The target is the bacterial enzyme 2-amino-4-hydroxy-6-hydroxymethyldihydropteridine diphosphokinase: MYTYYISVGSNMGDKKGYIHSAFQSLQQHEAVSKVISSTLIETEPWGYTEQDTFVNGMWFCESTLEPHQMLGLIQCLEKGAGRKRLIHWGPRTLDLDIILAYDSQGAMLSLNDATLVVPHPHFWDRSFVLEPLYELLPTFTYKDMTINERLAQLSE

The starting binder is a nanobody of 121 residues: EVQLLESGGGEVQPGGSLRLSCAASGFTISSNIMHWYRQAPGKQREWVSTIWTGGRTRYASSVKGRFTISRDNAKNTLYLQMSSLRAEDTAVYYCAKLNREATTFDEFHYWGQGTLVTVKP

Predicted complex (target, then binder):
Amino acid sequence: MYTYYISVGSNMGDKKGYIHSAFQSLQQHEAVSKVISSTLIETEPWGYTEQDTFVNGMWFCESTLEPHQMLGLIQCLEKGAGRKRLIHWGPRTLDLDIILAYDSQGAMLSLNDATLVVPHPHFWDRSFVLEPLYELLPTFTYKDMTINERLAQLSE
Amino acid sequence: EVQLLESGGGEVQPGGSLRLSCAASGFTISSNIMHWYRQAPGKQREWVSTIWTGGRTRYASSVKGRFTISRDNAKNTLYLQMSSLRAEDTAVYYCAKLNREATTFDEFHYWGQGTLVTVKP
């Protein structure tokens, strides 16, 4: 039994609808036993003023799927949302990223291979990841720092 | 037992101000992430604002610059100061916190009973 924290984002179309539909598909998957969502928050768009705001959140997930299997599942969920990337850094219907993973004994996994890096290589620098992560995992520390301490650094 | 009680709603003219309160019991608001939501007639409940335990705040784009979330830890009370109110702000306002025991998407928060804000056209 693995535990996953999955960042979710959308800034195009029916943003909350895409997130909700993907969440239900994940929850209904036979290898997934428990799914909890953080509050979905709005964050400022970056790069394109014609876009709606981003909606961001975090999912907690318990699953028998190993990390590469979970990656495959969330990629399928993104594809099912009609993933459209008209410009390289433009709007996204659904964006899912594995942020953290834990094994059945509660040990945090460290993966760094050609297809998957866990913990996510940029998560510690992104307030739109750390804020919803804190809601689900308030005791988390990384590099000798709490999420609140890191968020204070990032607000500079 | 988690309980949330909203108050302070009422009727107001466009451009007016109101302060909403949410009295919390069964937990300490300073140790919890707290949210405001609203629901206009015939619409889905929408997120308005969040305050984190460290004091960071975020706002929906529709209210940013007009609404301020805050708390009084001694009174265990959450606030939403609303100013420059518009007709589209008419809704029932709810405070909320995460419910980690939820099993469906619609149950992830504890909710209060709500307080009605009406902004006259």

Residues are numbered sequentially along each chain, not by an antibody scheme. All structures and binding effects described here are computed, and none has been checked by experiment.

One side of the site is acidic. There the target's E42, E44, E131 and E135, together with T39, I41 and Y134, face mainly the binder's CDR1 and CDR2 loops and framework. On the other side, CDR3 lies across a target helix carrying H20, F23 and Q27 and a strand carrying I36 and S37. The starting sequence is the initial working design, and each variant is built on and compared with the working design of the moment.

The first design combines R58Y and F108L. Binder R58 forms a salt bridge with target E131 and rests against T43, while binder F108 touches target F23, I36 and S37. The pair comes out far behind in the prediction. No reliable binding arrangement emerges, and the two effects cannot be separated.

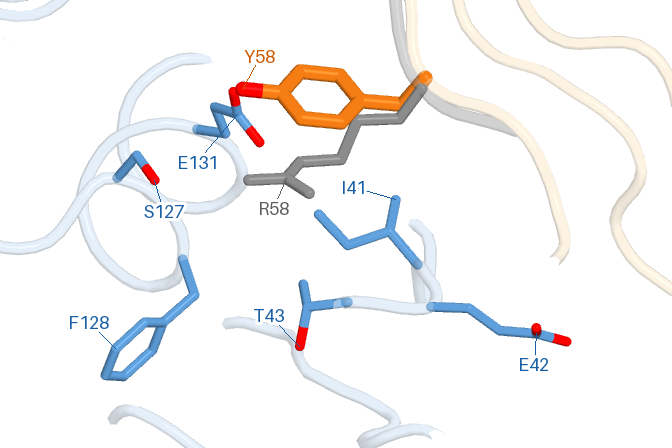
R58Y laid onto the earlier pose, with the old side chain gray, the new one orange, and target residues including T43 and E131 blue. In every panel, a dashed line is a polar contact in that particular model; some don't hold up in repeat predictions, and the text doesn't count them.

T53Y and Y59K both alter CDR2. Binder T53 hydrogen-bonds to target Y134 and N148, whereas binder Y59 has no consistent partner. In the prediction, this design comes out behind. The new tyrosine leans on target Y134 and P138 without either hydrogen bond, the lysine finds no partner, and binder I33 loses touch with Y134. Trading polar bonds for bulk is a plausible cost, although Y59K may contribute.

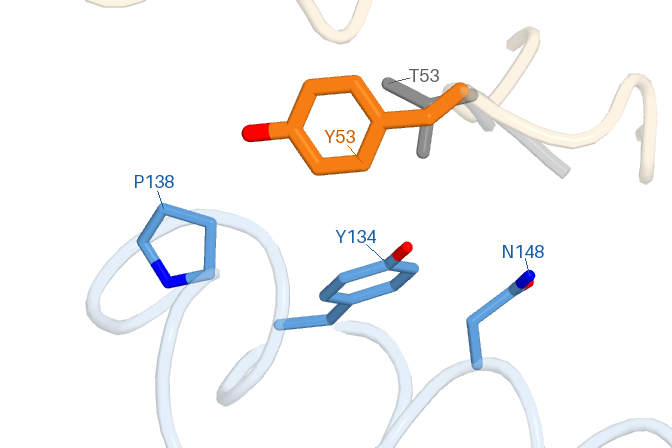
T53Y beside target Y134, P138 and N148.

R58K keeps the positive charge of the arginine that meets target E131 and T43. It comes out far behind in the prediction, and the binder cannot be placed with confidence. Charge alone seems insufficient: arginine reaches farther than lysine, and its flat guanidinium group can engage both oxygens of a carboxylate.

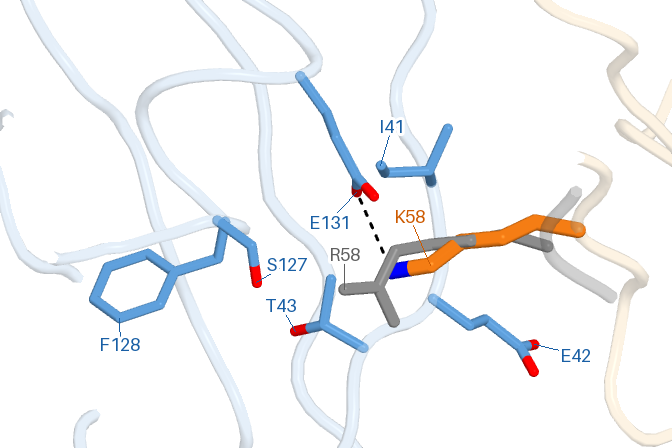
R58K near target T43, S127 and E131.

W52F exchanges one aromatic residue for another. The tryptophan lies against target I41, E131 and Y134 and hydrogen-bonds to the backbone of E131. The prediction puts this substitution far behind, with no dependable pose. Phenylalanine covers less surface and lacks the indole NH donor, and either difference could matter.

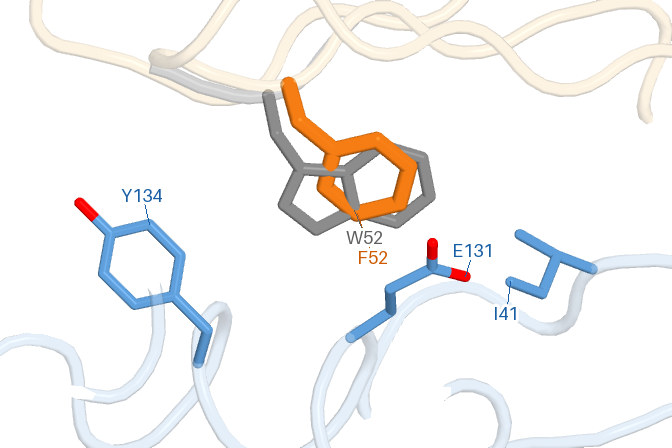
W52F among target I41, E131 and Y134.

H35Y and T50W enlarge two neighboring side chains. Binder H35 hydrogen-bonds to target T39 and E135, and binder T50 just grazes target T39 and I41. Together the substitutions come out far behind in the prediction. The complex is too uncertain to show new contacts, but two larger rings may crowd the space around T39.

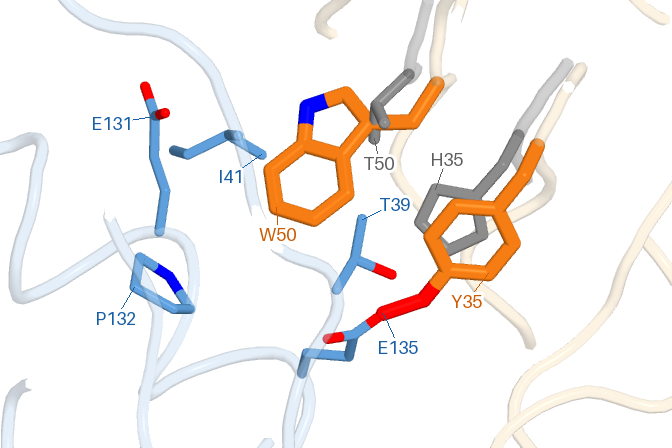
H35Y and T50W with target T39, I41 and E135.

R58S and F108M replace the arginine at target E131 and the ring at target F23. This design comes out far behind in the prediction and has no well-defined pose. Serine cannot supply the salt bridge, which fits the R58K result, while the methionine's effect remains unknown.

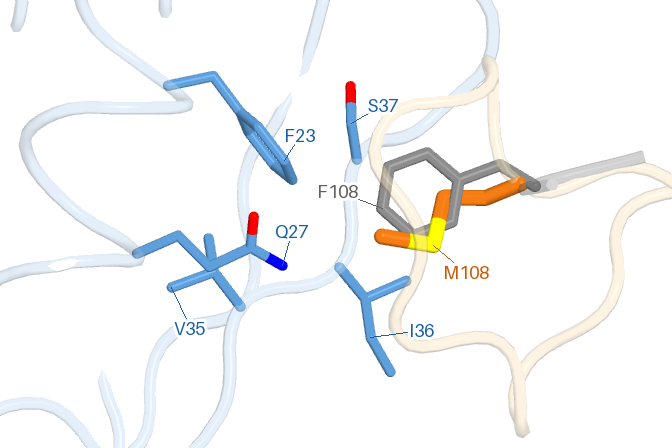
F108M near target F23, I36 and S37.

R58N changes that same arginine, now with H109Y, which replaces a CDR3 histidine hydrogen-bonded to target T39. The predicted result is far behind, with the binder's placement unresolved. Losing the arginine could suffice, so little can be inferred about the tyrosine.

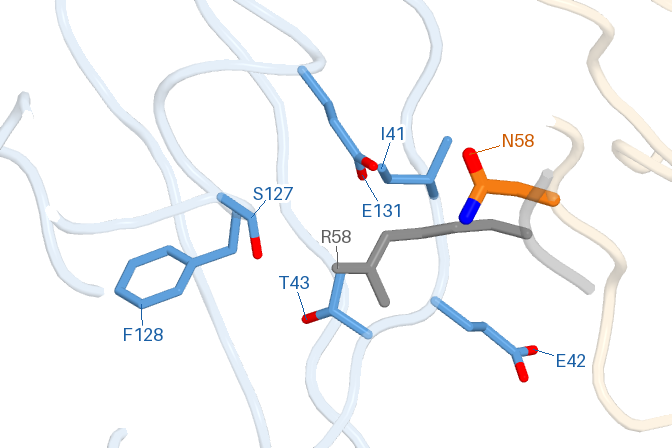
R58N beside target T43, S127 and E131.

F108N puts a small polar amide in place of the ring touching target F23, I36 and S37. It comes out far ahead in the prediction and becomes the working design. The asparagine hydrogen-bonds to the backbone of target S37, and binder F105 gains contact with target I19. The strand apparently offers a backbone group that an amide can satisfy and a phenyl ring cannot. Removing bulk may also let F105 settle against the helix.

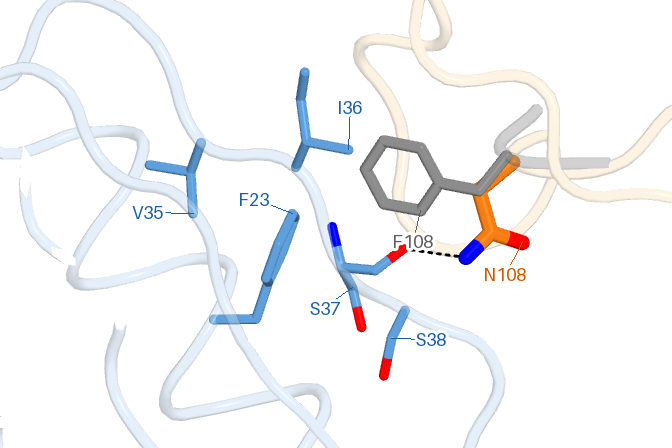
F108N with target F23, I36, S37 and S38.

Next come I33R and R56L. Binder I33 rests on target Y134 and E135, and binder R56 now hydrogen-bonds to target N148 and touches L151. The combination comes out far behind in the prediction, without a trustworthy pose. Nearby glutamates do not guarantee that an arginine will fit at position 33, though the loss of R56 could also be responsible.

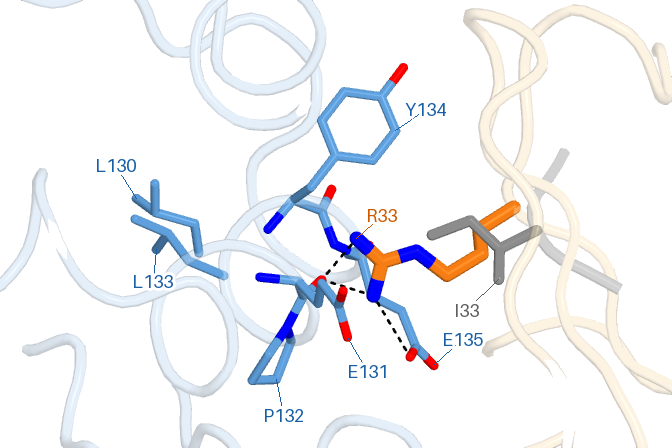
I33R near target E131, Y134 and E135.

H35V and W52T shrink the histidine bonded to target T39 and E135 and the tryptophan bonded to the target backbone at E131. In the prediction they fall far behind, and no clear arrangement is found. Valine has no side-chain hydrogen-bonding group and threonine has little of the indole's reach, so both sets of interactions are probably at risk.

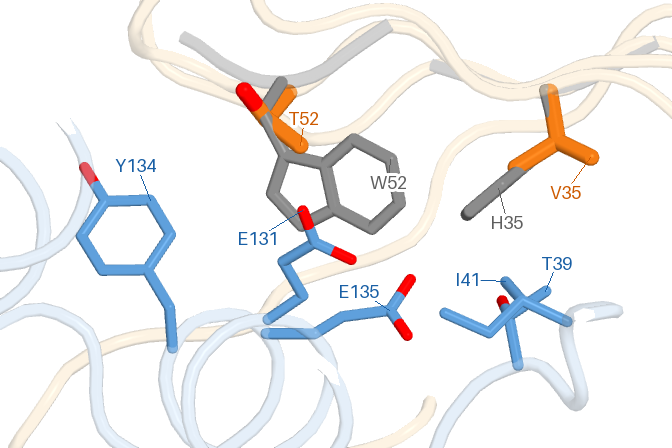
W52T and H35V laid onto the earlier pose, with target T39, I41, E131 and E135.

I33Y and R56Y place tyrosines where isoleucine meets target Y134 and E135 and arginine meets target N148 and L151. This design comes out far behind in the prediction. Binder Y33 keeps the old partners and adds a hydrogen bond to the backbone of target E131, but binder Y56 only brushes target A152. Elsewhere, binder R58 loses a hydrogen bond to target S127, and binder F105 parts from target I19 and F23. The local gain appears outweighed by a poorer fit across the site.

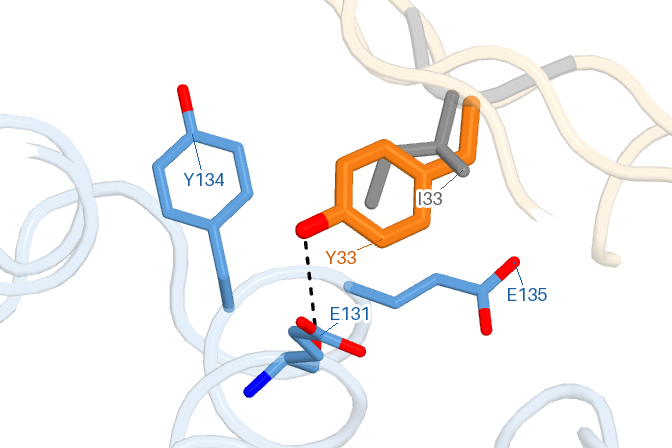
I33Y beside target E131, Y134 and E135.

T104D and F105W alter adjacent CDR3 residues. The threonine scarcely reaches target Q27, while the phenylalanine sits among target I19, H20, F23, S37 and L40. The pair comes out ahead in the prediction, and both substitutions join F108N in the working design. Tryptophan keeps the same neighbors, aspartate makes no persistent contact, and binder T103 now touches target K34. The larger ring may fill this largely nonpolar patch better, but its contribution is not isolated from the aspartate's.

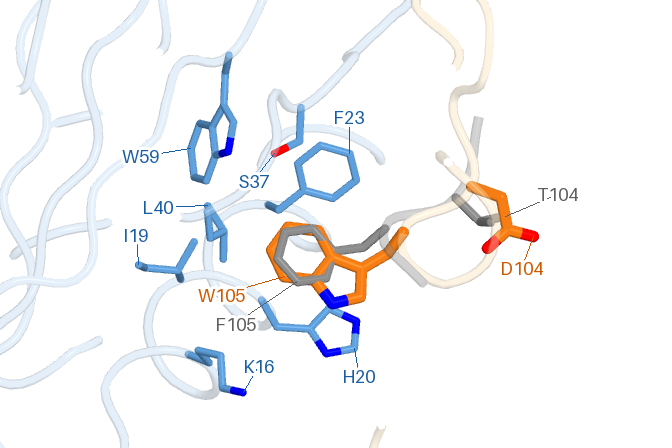
F105W and T104D with target I19, H20, F23, S37 and L40.

R58P removes the side chain that engages target T43, S127 and E131. The prediction places it far behind. Proline touches only target I41, binder W52 loses its backbone bond to E131, and binder R56 loses its contacts with target L151 and S155. The arginine may help seat all of CDR2, although proline's backbone constraints could add to the disruption.

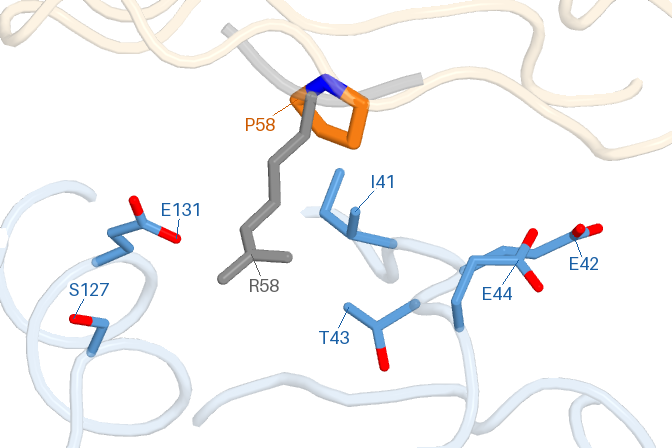
R58P near target I41, T43, S127 and E131.

R56Y is now tested alone. In this working design, the arginine forms a salt bridge with target E131, lies along L151 and hydrogen-bonds to S155. The substitution comes out behind in the prediction. Tyrosine touches and hydrogen-bonds to E131, and binder W52 gains contact with target Y134, but binder T53 loses its bond to target N148. A neutral ring seems only a partial replacement for arginine's charge and span.

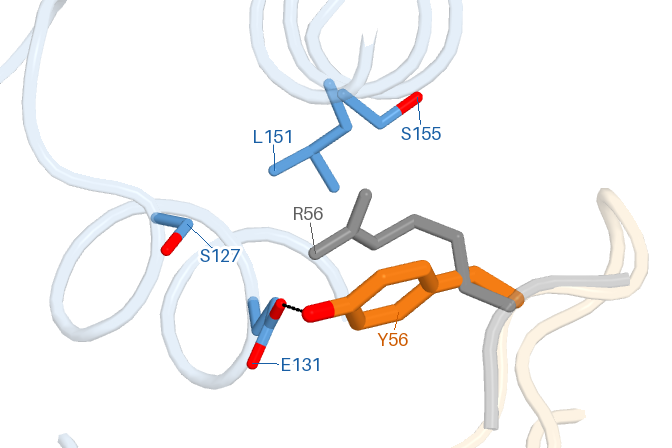
R56Y with target E131, L151 and S155.

R58H is paired with L98D, changing the arginine at target E131 and a CDR3 leucine that rests against target S38 and E135. They come out far behind in the prediction, leaving the pose in doubt. Histidine is shorter than arginine and mostly neutral, and aspartate may be repelled by E135.

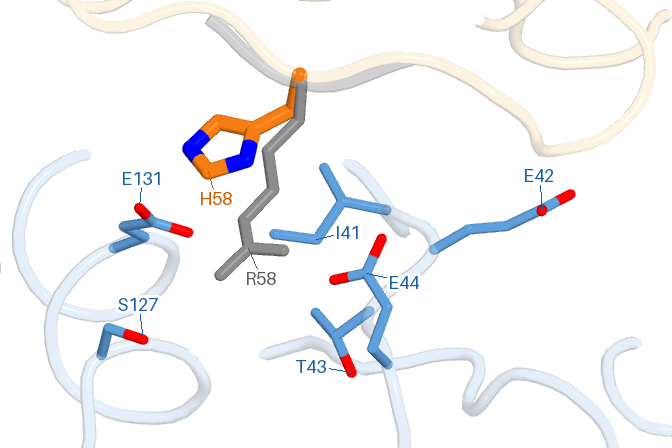
R58H laid onto the earlier pose, near target T43, S127 and E131.

R100S and H109E replace an arginine lying across target L136 and P138 and the histidine bonded to target T39. The design lands far behind in the prediction, with no credible placement. Lost packing and added negative charge near an acidic surface are both possible causes.

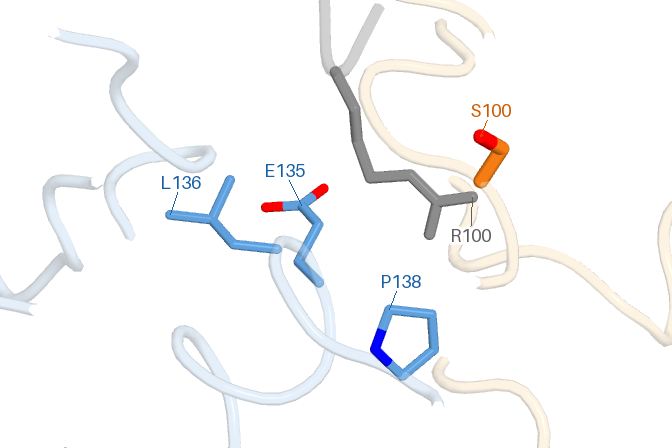
R100S laid onto the earlier pose, beside target E135, L136 and P138.

L98K and R100F change the leucine at target S38 and E135 and the arginine at target L136 and P138. This pair comes out behind in the prediction. Lysine retains the leucine's partners and bonds to the backbone of target S37, while phenylalanine meets E135 and L136. However, binder T103 separates from target K34, and binder W105 from target I19 and S37, suggesting that the rest of CDR3 is less well seated.

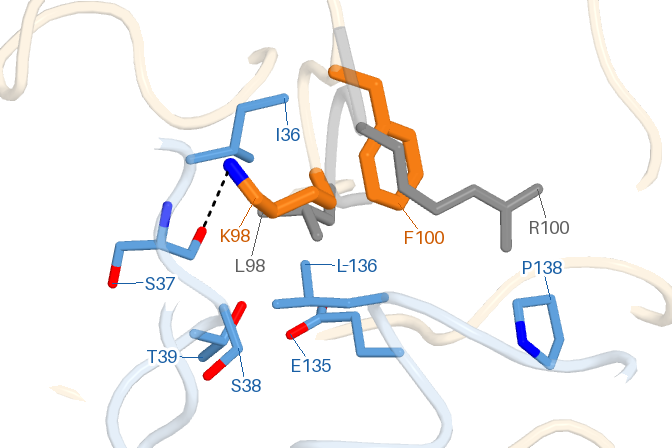
L98K and R100F with target S37, S38, E135 and L136.

W52N and R58I replace the tryptophan that bonds to target E131's backbone and an arginine that pairs with its side chain. The design comes out far behind in the prediction. Neither new residue holds a steady contact, and the binder shifts, losing hydrogen bonds to target N148 and S155 and packing against S38. The original pair probably helps fix the binder's orientation.

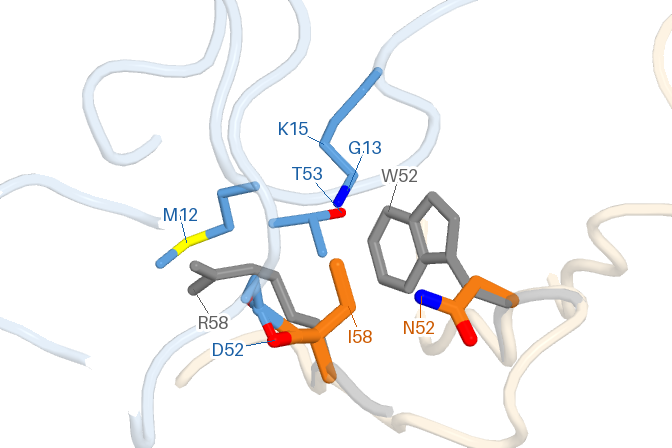
R58I and W52N, with the old binder laid onto the variant's pose, near target M12, K15, D52 and T53.

The best design overall carries T104D, F105W and F108N, has a confidently modeled interface, and comes out far ahead of the start in the prediction: EVQLLESGGGEVQPGGSLRLSCAASGFTISSNIMHWYRQAPGKQREWVSTIWTGGRTRYASSVKGRFTISRDNAKNTLYLQMSSLRAEDTAVYYCAKLNREATDWDENHYWGQGTLVTVKP

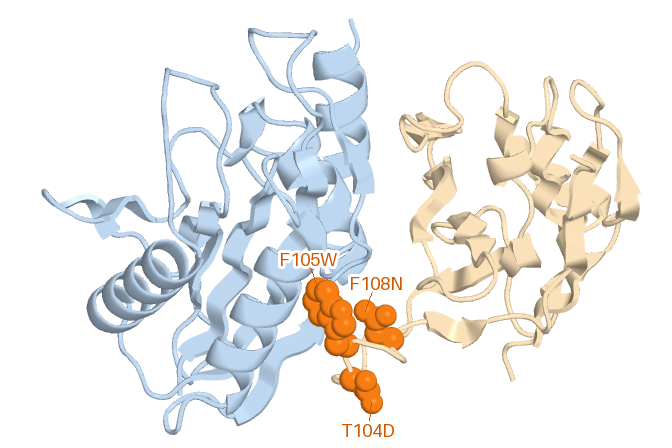
The whole complex, with the target pale blue, the binder pale orange, and the side chains from T104D, F105W and F108N as orange spheres.

Against this target, the predictions favor a binder that surrounds target E131 with arginine at position 58, tryptophan at 52 and, less critically, arginine at 56. Even the conservative substitutions R58K and W52F are best avoided. They also favor retaining binder I33, H35, T53, L98, R100 and H109, which supply packing and hydrogen bonds around target T39 and Y134 to P138, though these positions are tested only in pairs.

In CDR3, the predictions favor a small amide at 108 to meet the backbone of target S37, and a large aromatic at 105 against target I19, H20 and F23, with tryptophan supported only alongside binder D104. They caution against extra bulk near target T39, acidic residues at binder positions 98 and 109, and new hydrogen bonds that come at the expense of packing elsewhere.